# Designing a minibinder against a hemerythrin-like protein

The binder covers a helical surface on a hemerythrin-like domain-containing protein from Alphaproteobacteria, where aromatic and aliphatic side chains lie among acidic ones. It has 66 residues and meets the target with two helices. Every structure and outcome here comes from prediction, and none from lab measurement.

Target sequence: MKWDESYATGVKEIDDQHKMLFETTEVYRDVLAEGDGKTSYPGFLEFLAAYVEIHFAVEEECMLAHKCPFAGKNKAEHKQFMVAVRNEETAFQELGFEIGRVLKLLDLIENWLDSHIRRIDVHLNDCVN

Starting binder: QEEDDEDEEELVEELFEFARRKINNFLYTLGRYNPEKADKYKDRFIDFLGRLFGKKIKIKLRKKKQ

Co-folded model of the target and the binder:
Amino acid sequence: MKWDESYATGVKEIDDQHKMLFETTEVYRDVLAEGDGKTSYPGFLEFLAAYVEIHFAVEEECMLAHKCPFAGKNKAEHKQFMVAVRNEETAFQELGFEIGRVLKLLDLIENWLDSHIRRIDVHLNDCVN
Amino acid sequence: QEEDDEDEEELVEELFEFARRKINNFLYTLGRYNPEKADKYKDRFIDFLGRLFGKKIKIKLRKKKQ
């Protein structure tokens, strides 16, 4: 899954953060497909969890500062995604690396990013410009 | 501007620097709110991204070998 202009929110910092999430997930999926994903997974999961949490805070502040009408819906969807990430953190600590679970997480990340950005985040352009 | 061979280490360092520049901007934003967290994540994210992109480059180069 690659970032393109249909994901553009018009806010450079947010767009750059989305691009980083897209690219890191794609590269990790490539590494996983070659059998090298297990050793990289603890770092990937740590990066994903921390980066997304910070990104969500930046985006939520931006929406509140500009009184975007989607701010509440955006925050609710962010909370839902963070529950999924925290569940995987717990599962990894208890069960270790398991390829089926990791592939499901990658599918969830990609599908969520595509849906969330196109339905909600692209409307930032209407609020901040 | 002809290239005879690809320099694997130069390519890895270029991707490392690219990843570092992207993360630095994000960490600069975090540093306004929590400078200790920004310092904590800087090296770890750069290390992770550099290692990950390095693995992707090694995979790409293995597939090109004759």
């Amino acid at each position: 899954m690659k970032w393109d202009e249909s994901y553009a929110t018009g806010v450079k910092e947010i767009d750059d953060q989305h691009k980083m999430l897209f690219e890191t997930t794609e590269v990790y999926r490539d590494v996983l497909a070659e059998g090298d994903g297990k050793t990289s997974y603890p770092g990937f999961l740590e990066f994903l969890a921390a980066y997304v949490e910070i990104h969500f805070a930046v985006e939520e502040e931006c929406m509140l500062a500009h009184k975007c009408p989607f701010a509440g819906k955006n925050k609710a969807e962010h909370k839902q995604f963070m529950v999924a990430v925290r569940n995987e953190e717990t599962a990894f600590q208890e069960l270790g690396f398991e390829i089926g679970r990791v592939l499901k997480l990658l599918d969830l990340i990609e599908n969520w990013l595509d849906s969330h950005i196109r339905r909600i985040d692209v409307h930032l352009n209407d609020c901040v410009n | 501007q002809e290239e005879d061979d690809e320099d694997e280490e130069e390519l890895v360092e270029e991707l490392f620097e690219f990843a570092r520049r992207k993360i630095n901007n994000f960490l600069y934003t975090l540093g306004r709110y929590n400078p200790e967290k920004a310092d904590k994540y800087k090296d770890r994210f750069i290390d992770f991204l550099g290692r990950l992109f390095g693995k992707k480059i090694k995979i790409k180069l293995r597939k090109k070998k004759q």

Each variant changes one binder residue and is compared with the best design so far, initially the starting binder.

## 1. L52M

Binder L52, in the second helix, rests against target V27, Y28 and V31. Suppose it became methionine: what would happen to binding? It would probably weaken. The variant has no reliable modelled pose, and a flexible, unbranched chain may fill this hydrophobic patch less snugly than leucine.

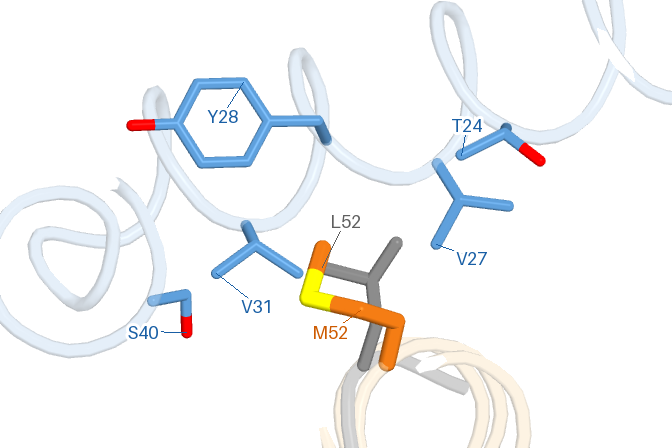
L52M beside target T24, V27, Y28, V31 and S40, with the old side chain gray, the new one orange and target residues blue. The close-ups each come from a single predicted structure, whose polar contacts are dashed; only those that persist from model to model count as bonds in the text.

## 2. Y33T

In the first helix, binder Y33 leans on target E61 and hydrogen bonds to it. Does threonine here help or harm? It harms predicted binding, and the binder's placement becomes uncertain. Threonine keeps a hydroxyl but is probably too short to reach the glutamate.

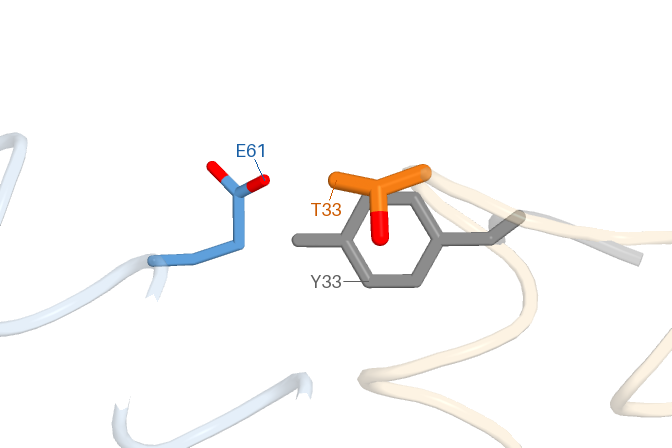
Y33T with target E61.

## 3. I23M

Binder I23, also in the first helix, touches target F47. With methionine, is binding tightened or loosened? Loosened a great deal, by the look of the prediction. No dependable pose emerges. Isoleucine's particular branched shape may matter beside this ring.

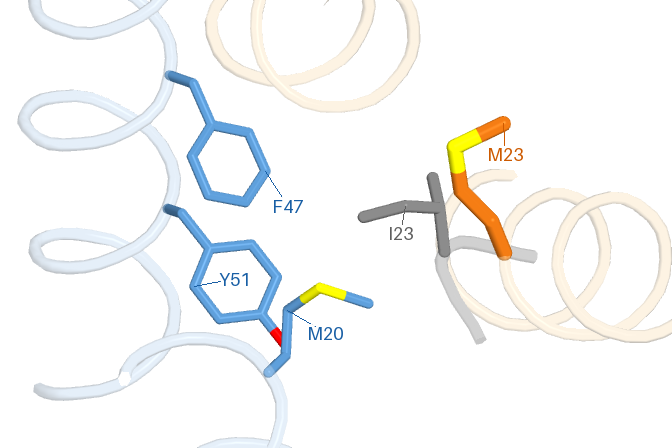
I23M, laid onto the earlier design's pose, with target M20, F47 and Y51.

## 4. K55N

Binder K55, in the second helix, lies against target V31 and hydrogen bonds to T39, S40 and the backbone of D36. If we introduce asparagine, does binding go down? Yes, it is predicted to drop, leaving the pose unsettled. Asparagine likely lacks the length to cross the valine and reach those polar partners.

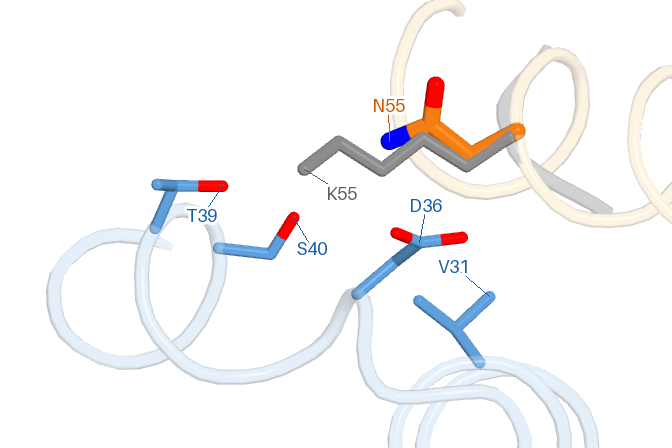
K55N with target V31, D36, T39 and S40.

## 5. F53R

Binder F53 sits against target E23 and V27. Is arginine here predicted to strengthen or weaken binding? To weaken it greatly, with no trustworthy placement. Arginine could in principle pair with E23, but the ring's broad nonpolar face seems more valuable.

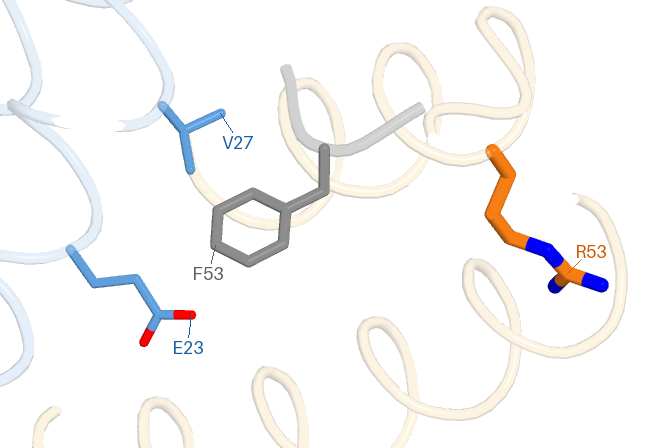
F53R, laid onto the earlier design's pose, with target E23 and V27.

## 6. F45E

Binder F45, in the second helix, meets target F47 and A50. What would glutamate do here? It would probably weaken binding severely. The pose is unresolved, plausibly because the change puts a negative charge against a hydrophobic patch on an already acidic surface.

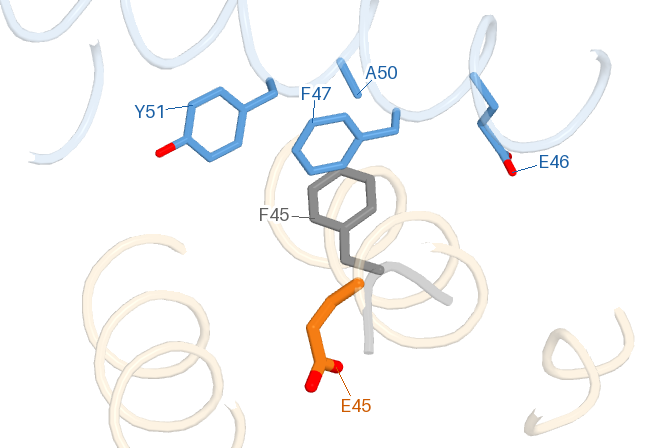
F45E, laid onto the earlier design's pose, with target E46, F47, A50 and Y51.

## 7. K56V

Binder K56 touches target V27 and forms a salt bridge with D30. Does valine help or harm? It harms, according to the prediction, which cannot place the binder with confidence. Valine has no charge to offer D30 and is less at home in a helix; either could contribute.

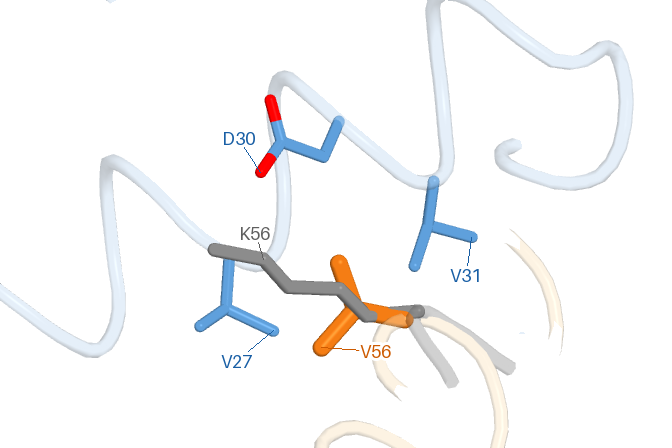
K56V with target V27, D30 and V31.

## 8. R62I

Near the binder's C-terminus, R62 forms a salt bridge with target D36. Does isoleucine tighten or loosen binding? It is predicted to loosen it, and the binding geometry is left in doubt. A hydrocarbon side chain probably suits this acidic edge poorly.

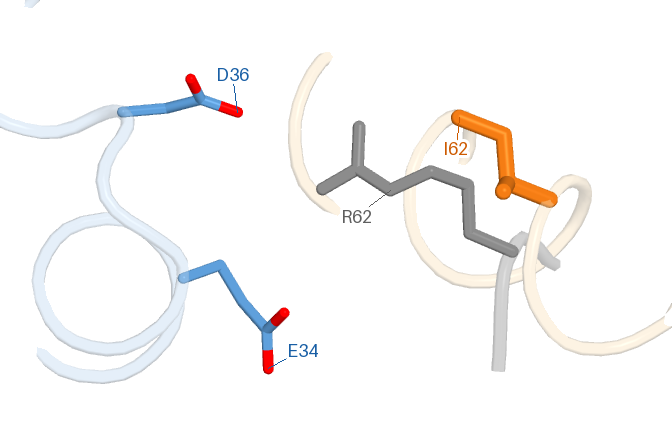
R62I with target E34 and D36.

## 9. F18I

Binder F18, in the first helix, only grazes target E23. If it becomes isoleucine, does binding go down? Yes, predicted binding falls, and no convincing pose remains. So faint a contact does not explain the loss.

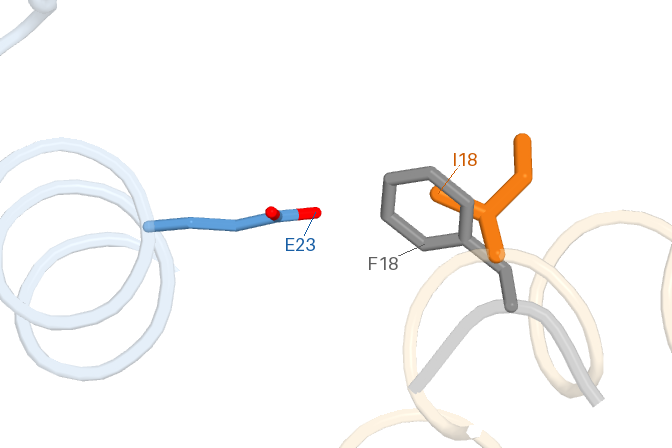
F18I with target E23.

## 10. R44P

Binder R44, in the second helix, forms a salt bridge with target E46. Is proline predicted to strengthen or weaken binding? To strengthen it greatly, so R44P is carried forward in the best design so far.

P44 makes no lasting target contact. Elsewhere, binder Y33 gains contact with target V58, and binder K55 settles against target D36. Proline restricts the backbone and often bends a helix, so it may seat neighboring side chains better, though the contacts alone cannot establish that.

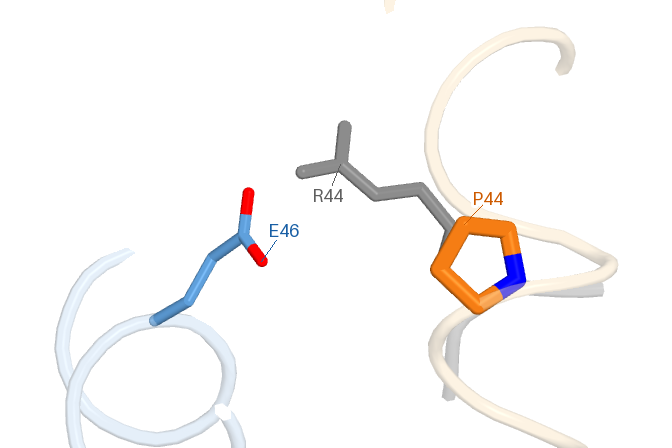
R44P with target E46.

## 11. I23L

Binder I23 now lies against target F47 and Y51. Suppose it became leucine: how would binding respond? It would probably weaken sharply.

L23 only brushes target M20 and F47. Binder Y33 gains contact with target E61, and binder R62 a salt bridge with target E34, but these apparently do not compensate. Both leucine and methionine lack isoleucine's branch next to the backbone, suggesting that shape matters here beyond hydrophobicity.

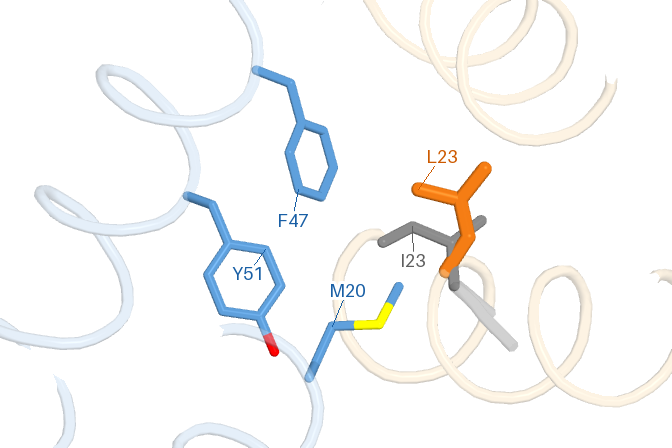
I23L with target M20, F47 and Y51.

## 12. L30A

Binder L30, in the first helix, rests on target I54. Does alanine help or harm? It helps predicted binding, and L30A joins R44P in the best design so far.

A30 only skims target E13, Q17, I54 and V58. Binder F26 gains contact with target Q17, binder K37 with target I54, and binder Y33 with target E61, although its hydrogen bond there disappears. Also lost are binder K22's salt bridge with target E23 and binder I23's contact with target F47. The smaller side chain may let the helix settle differently, to the overall benefit of its neighbors.

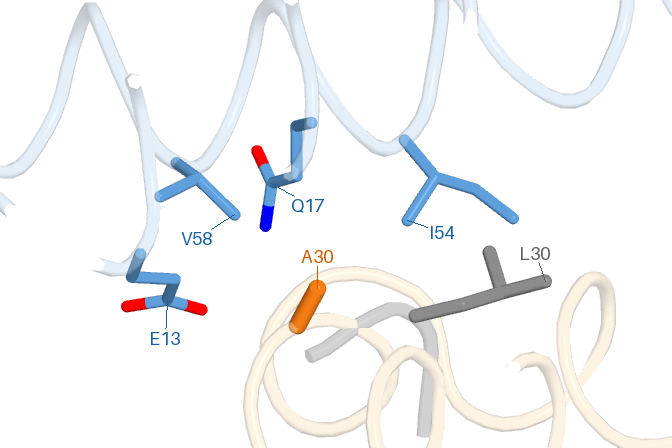
L30A, with the old binder laid onto the new pose, beside target E13, Q17, I54 and V58.

## 13. F18K

Binder F18 now has no consistent target contact. With lysine, is binding tightened or loosened? Much loosened, in the prediction.

K18 makes no lasting contact either. Binder K22 regains its salt bridge with target E23, and binder F26 meets target H55. However, binder Y33, K37 and Y41 lose contact with target A57, I54 and E46, respectively. Since isoleucine also fared worse here, the ring may support the binder's own structure.

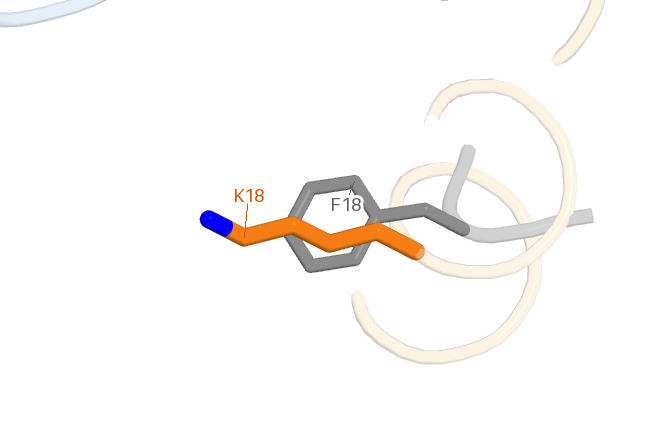
F18K, with no target residue close enough to be drawn.

## 14. F53M

Binder F53 still lies against target E23 and V27. If we introduce methionine, does binding go down? Yes, it is predicted to drop steeply.

M53 keeps both partners, while binder T29 gains contact with target E13 and binder Y33 loses target A57. These shifts hardly explain so large a fall. Together with the arginine result, it suggests that a flexible chain cannot replace the flat, rigid ring.

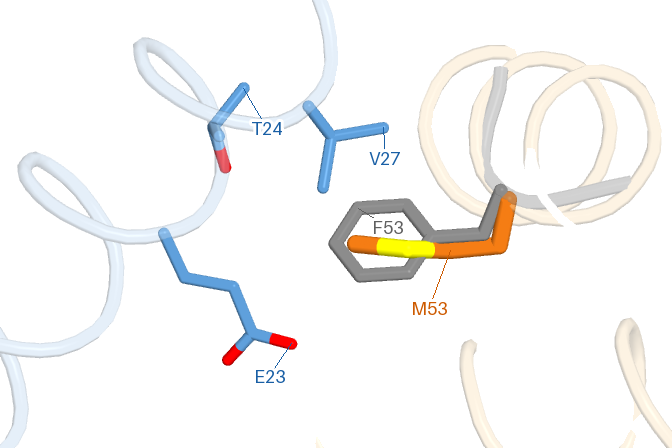
F53M with target E23, T24 and V27.

## 15. F26L

In the first helix, binder F26 spans target Q17, Y51 and I54. Is leucine predicted to strengthen or weaken binding? To weaken it greatly.

L26 retains Q17 and Y51 but loses I54. Binder Y33 also parts from target A57, and binder F48 from target T24. Leucine seems too small to span the patch, with effects reaching both helices.

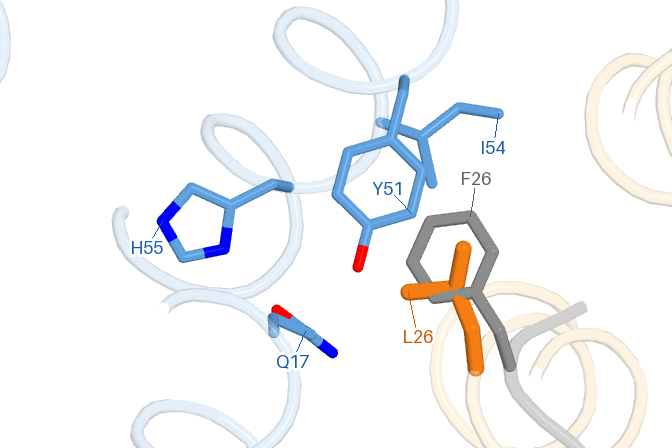
F26L with target Q17, Y51, I54 and H55.

## 16. T29S

Binder T29 hydrogen bonds to target E13. What would happen with serine? Binding would probably weaken a great deal, and the variant has no secure pose. Serine keeps the hydroxyl, so threonine's methyl group may help orient that bond or support local packing.

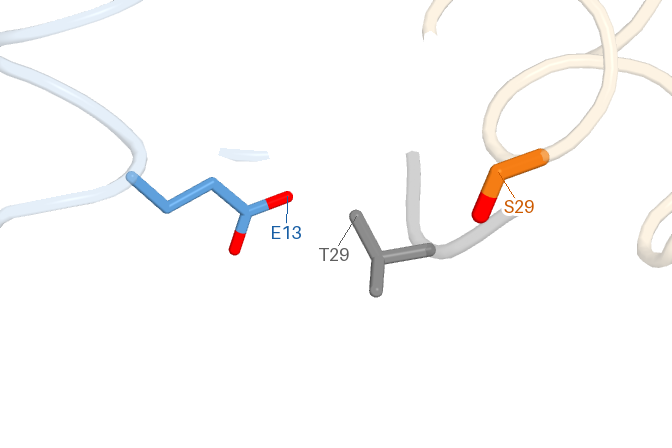
T29S, laid onto the earlier design's pose, with target E13.

## 17. N34D

Binder N34, in the loop between the helices, lightly brushes target E53, I54 and A57. Does aspartate help or harm? Neither, really: predicted binding stays about the same, and the change is not kept. D34 has no persistent target contact, so the charge probably sits far enough away to matter little.

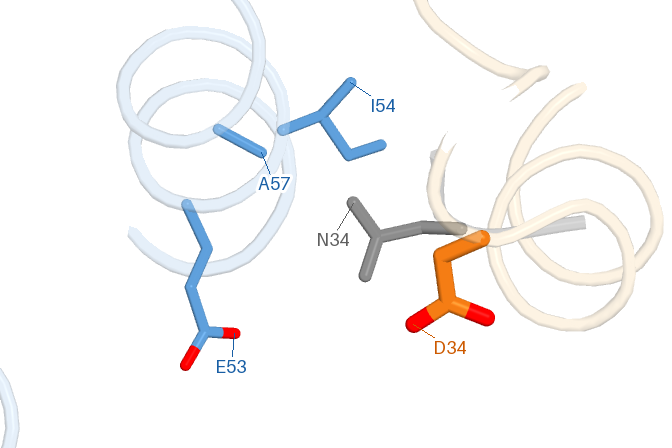
N34D with target E53, I54 and A57.

## What this target wants from a binder

The best design overall is R44P/L30A. It has a confidently modelled interface and is predicted to bind far better than the starting binder.

Final binder: QEEDDEDEEELVEELFEFARRKINNFLYTAGRYNPEKADKYKDPFIDFLGRLFGKKIKIKLRKKKQ

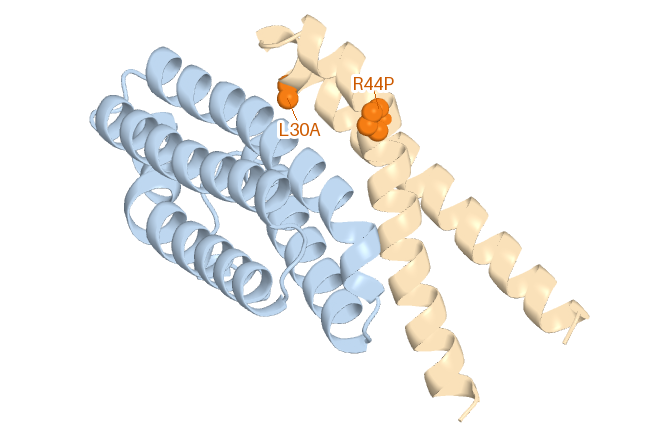
The final complex, with the target pale blue, the binder pale orange and the side chains that differ from the start as orange spheres.

The predictions favor a hydrophobic center with closely fitted shapes: binder F26 over target Y51 and I54, binder F45 against target F47 and A50, and binder L52 and F53 around target V27. Binder F48 and L49 also meet target F47, though neither was varied.

Around that center, they favor polar side chains with the reach to meet the target's acids. Binder T29 meets target E13, binder Y33 meets target E61, and binder K55 and K56 pair with target D36 and D30. The untested binder K37 and K63 add salt bridges to target E53 and E34.

The predictions also prefer alanine to leucine at binder position 30 and proline to arginine at 44, although neither new residue makes substantial contact. They favor keeping binder F18, I23 and R62, which lack firm contacts in the final model but fared worse when replaced along the way.

They argue against putting charge in the hydrophobic center, shortening the contacting lysines or trading aromatic rings for smaller or more flexible chains. Even changes as mild as I23L and T29S carry a large predicted cost.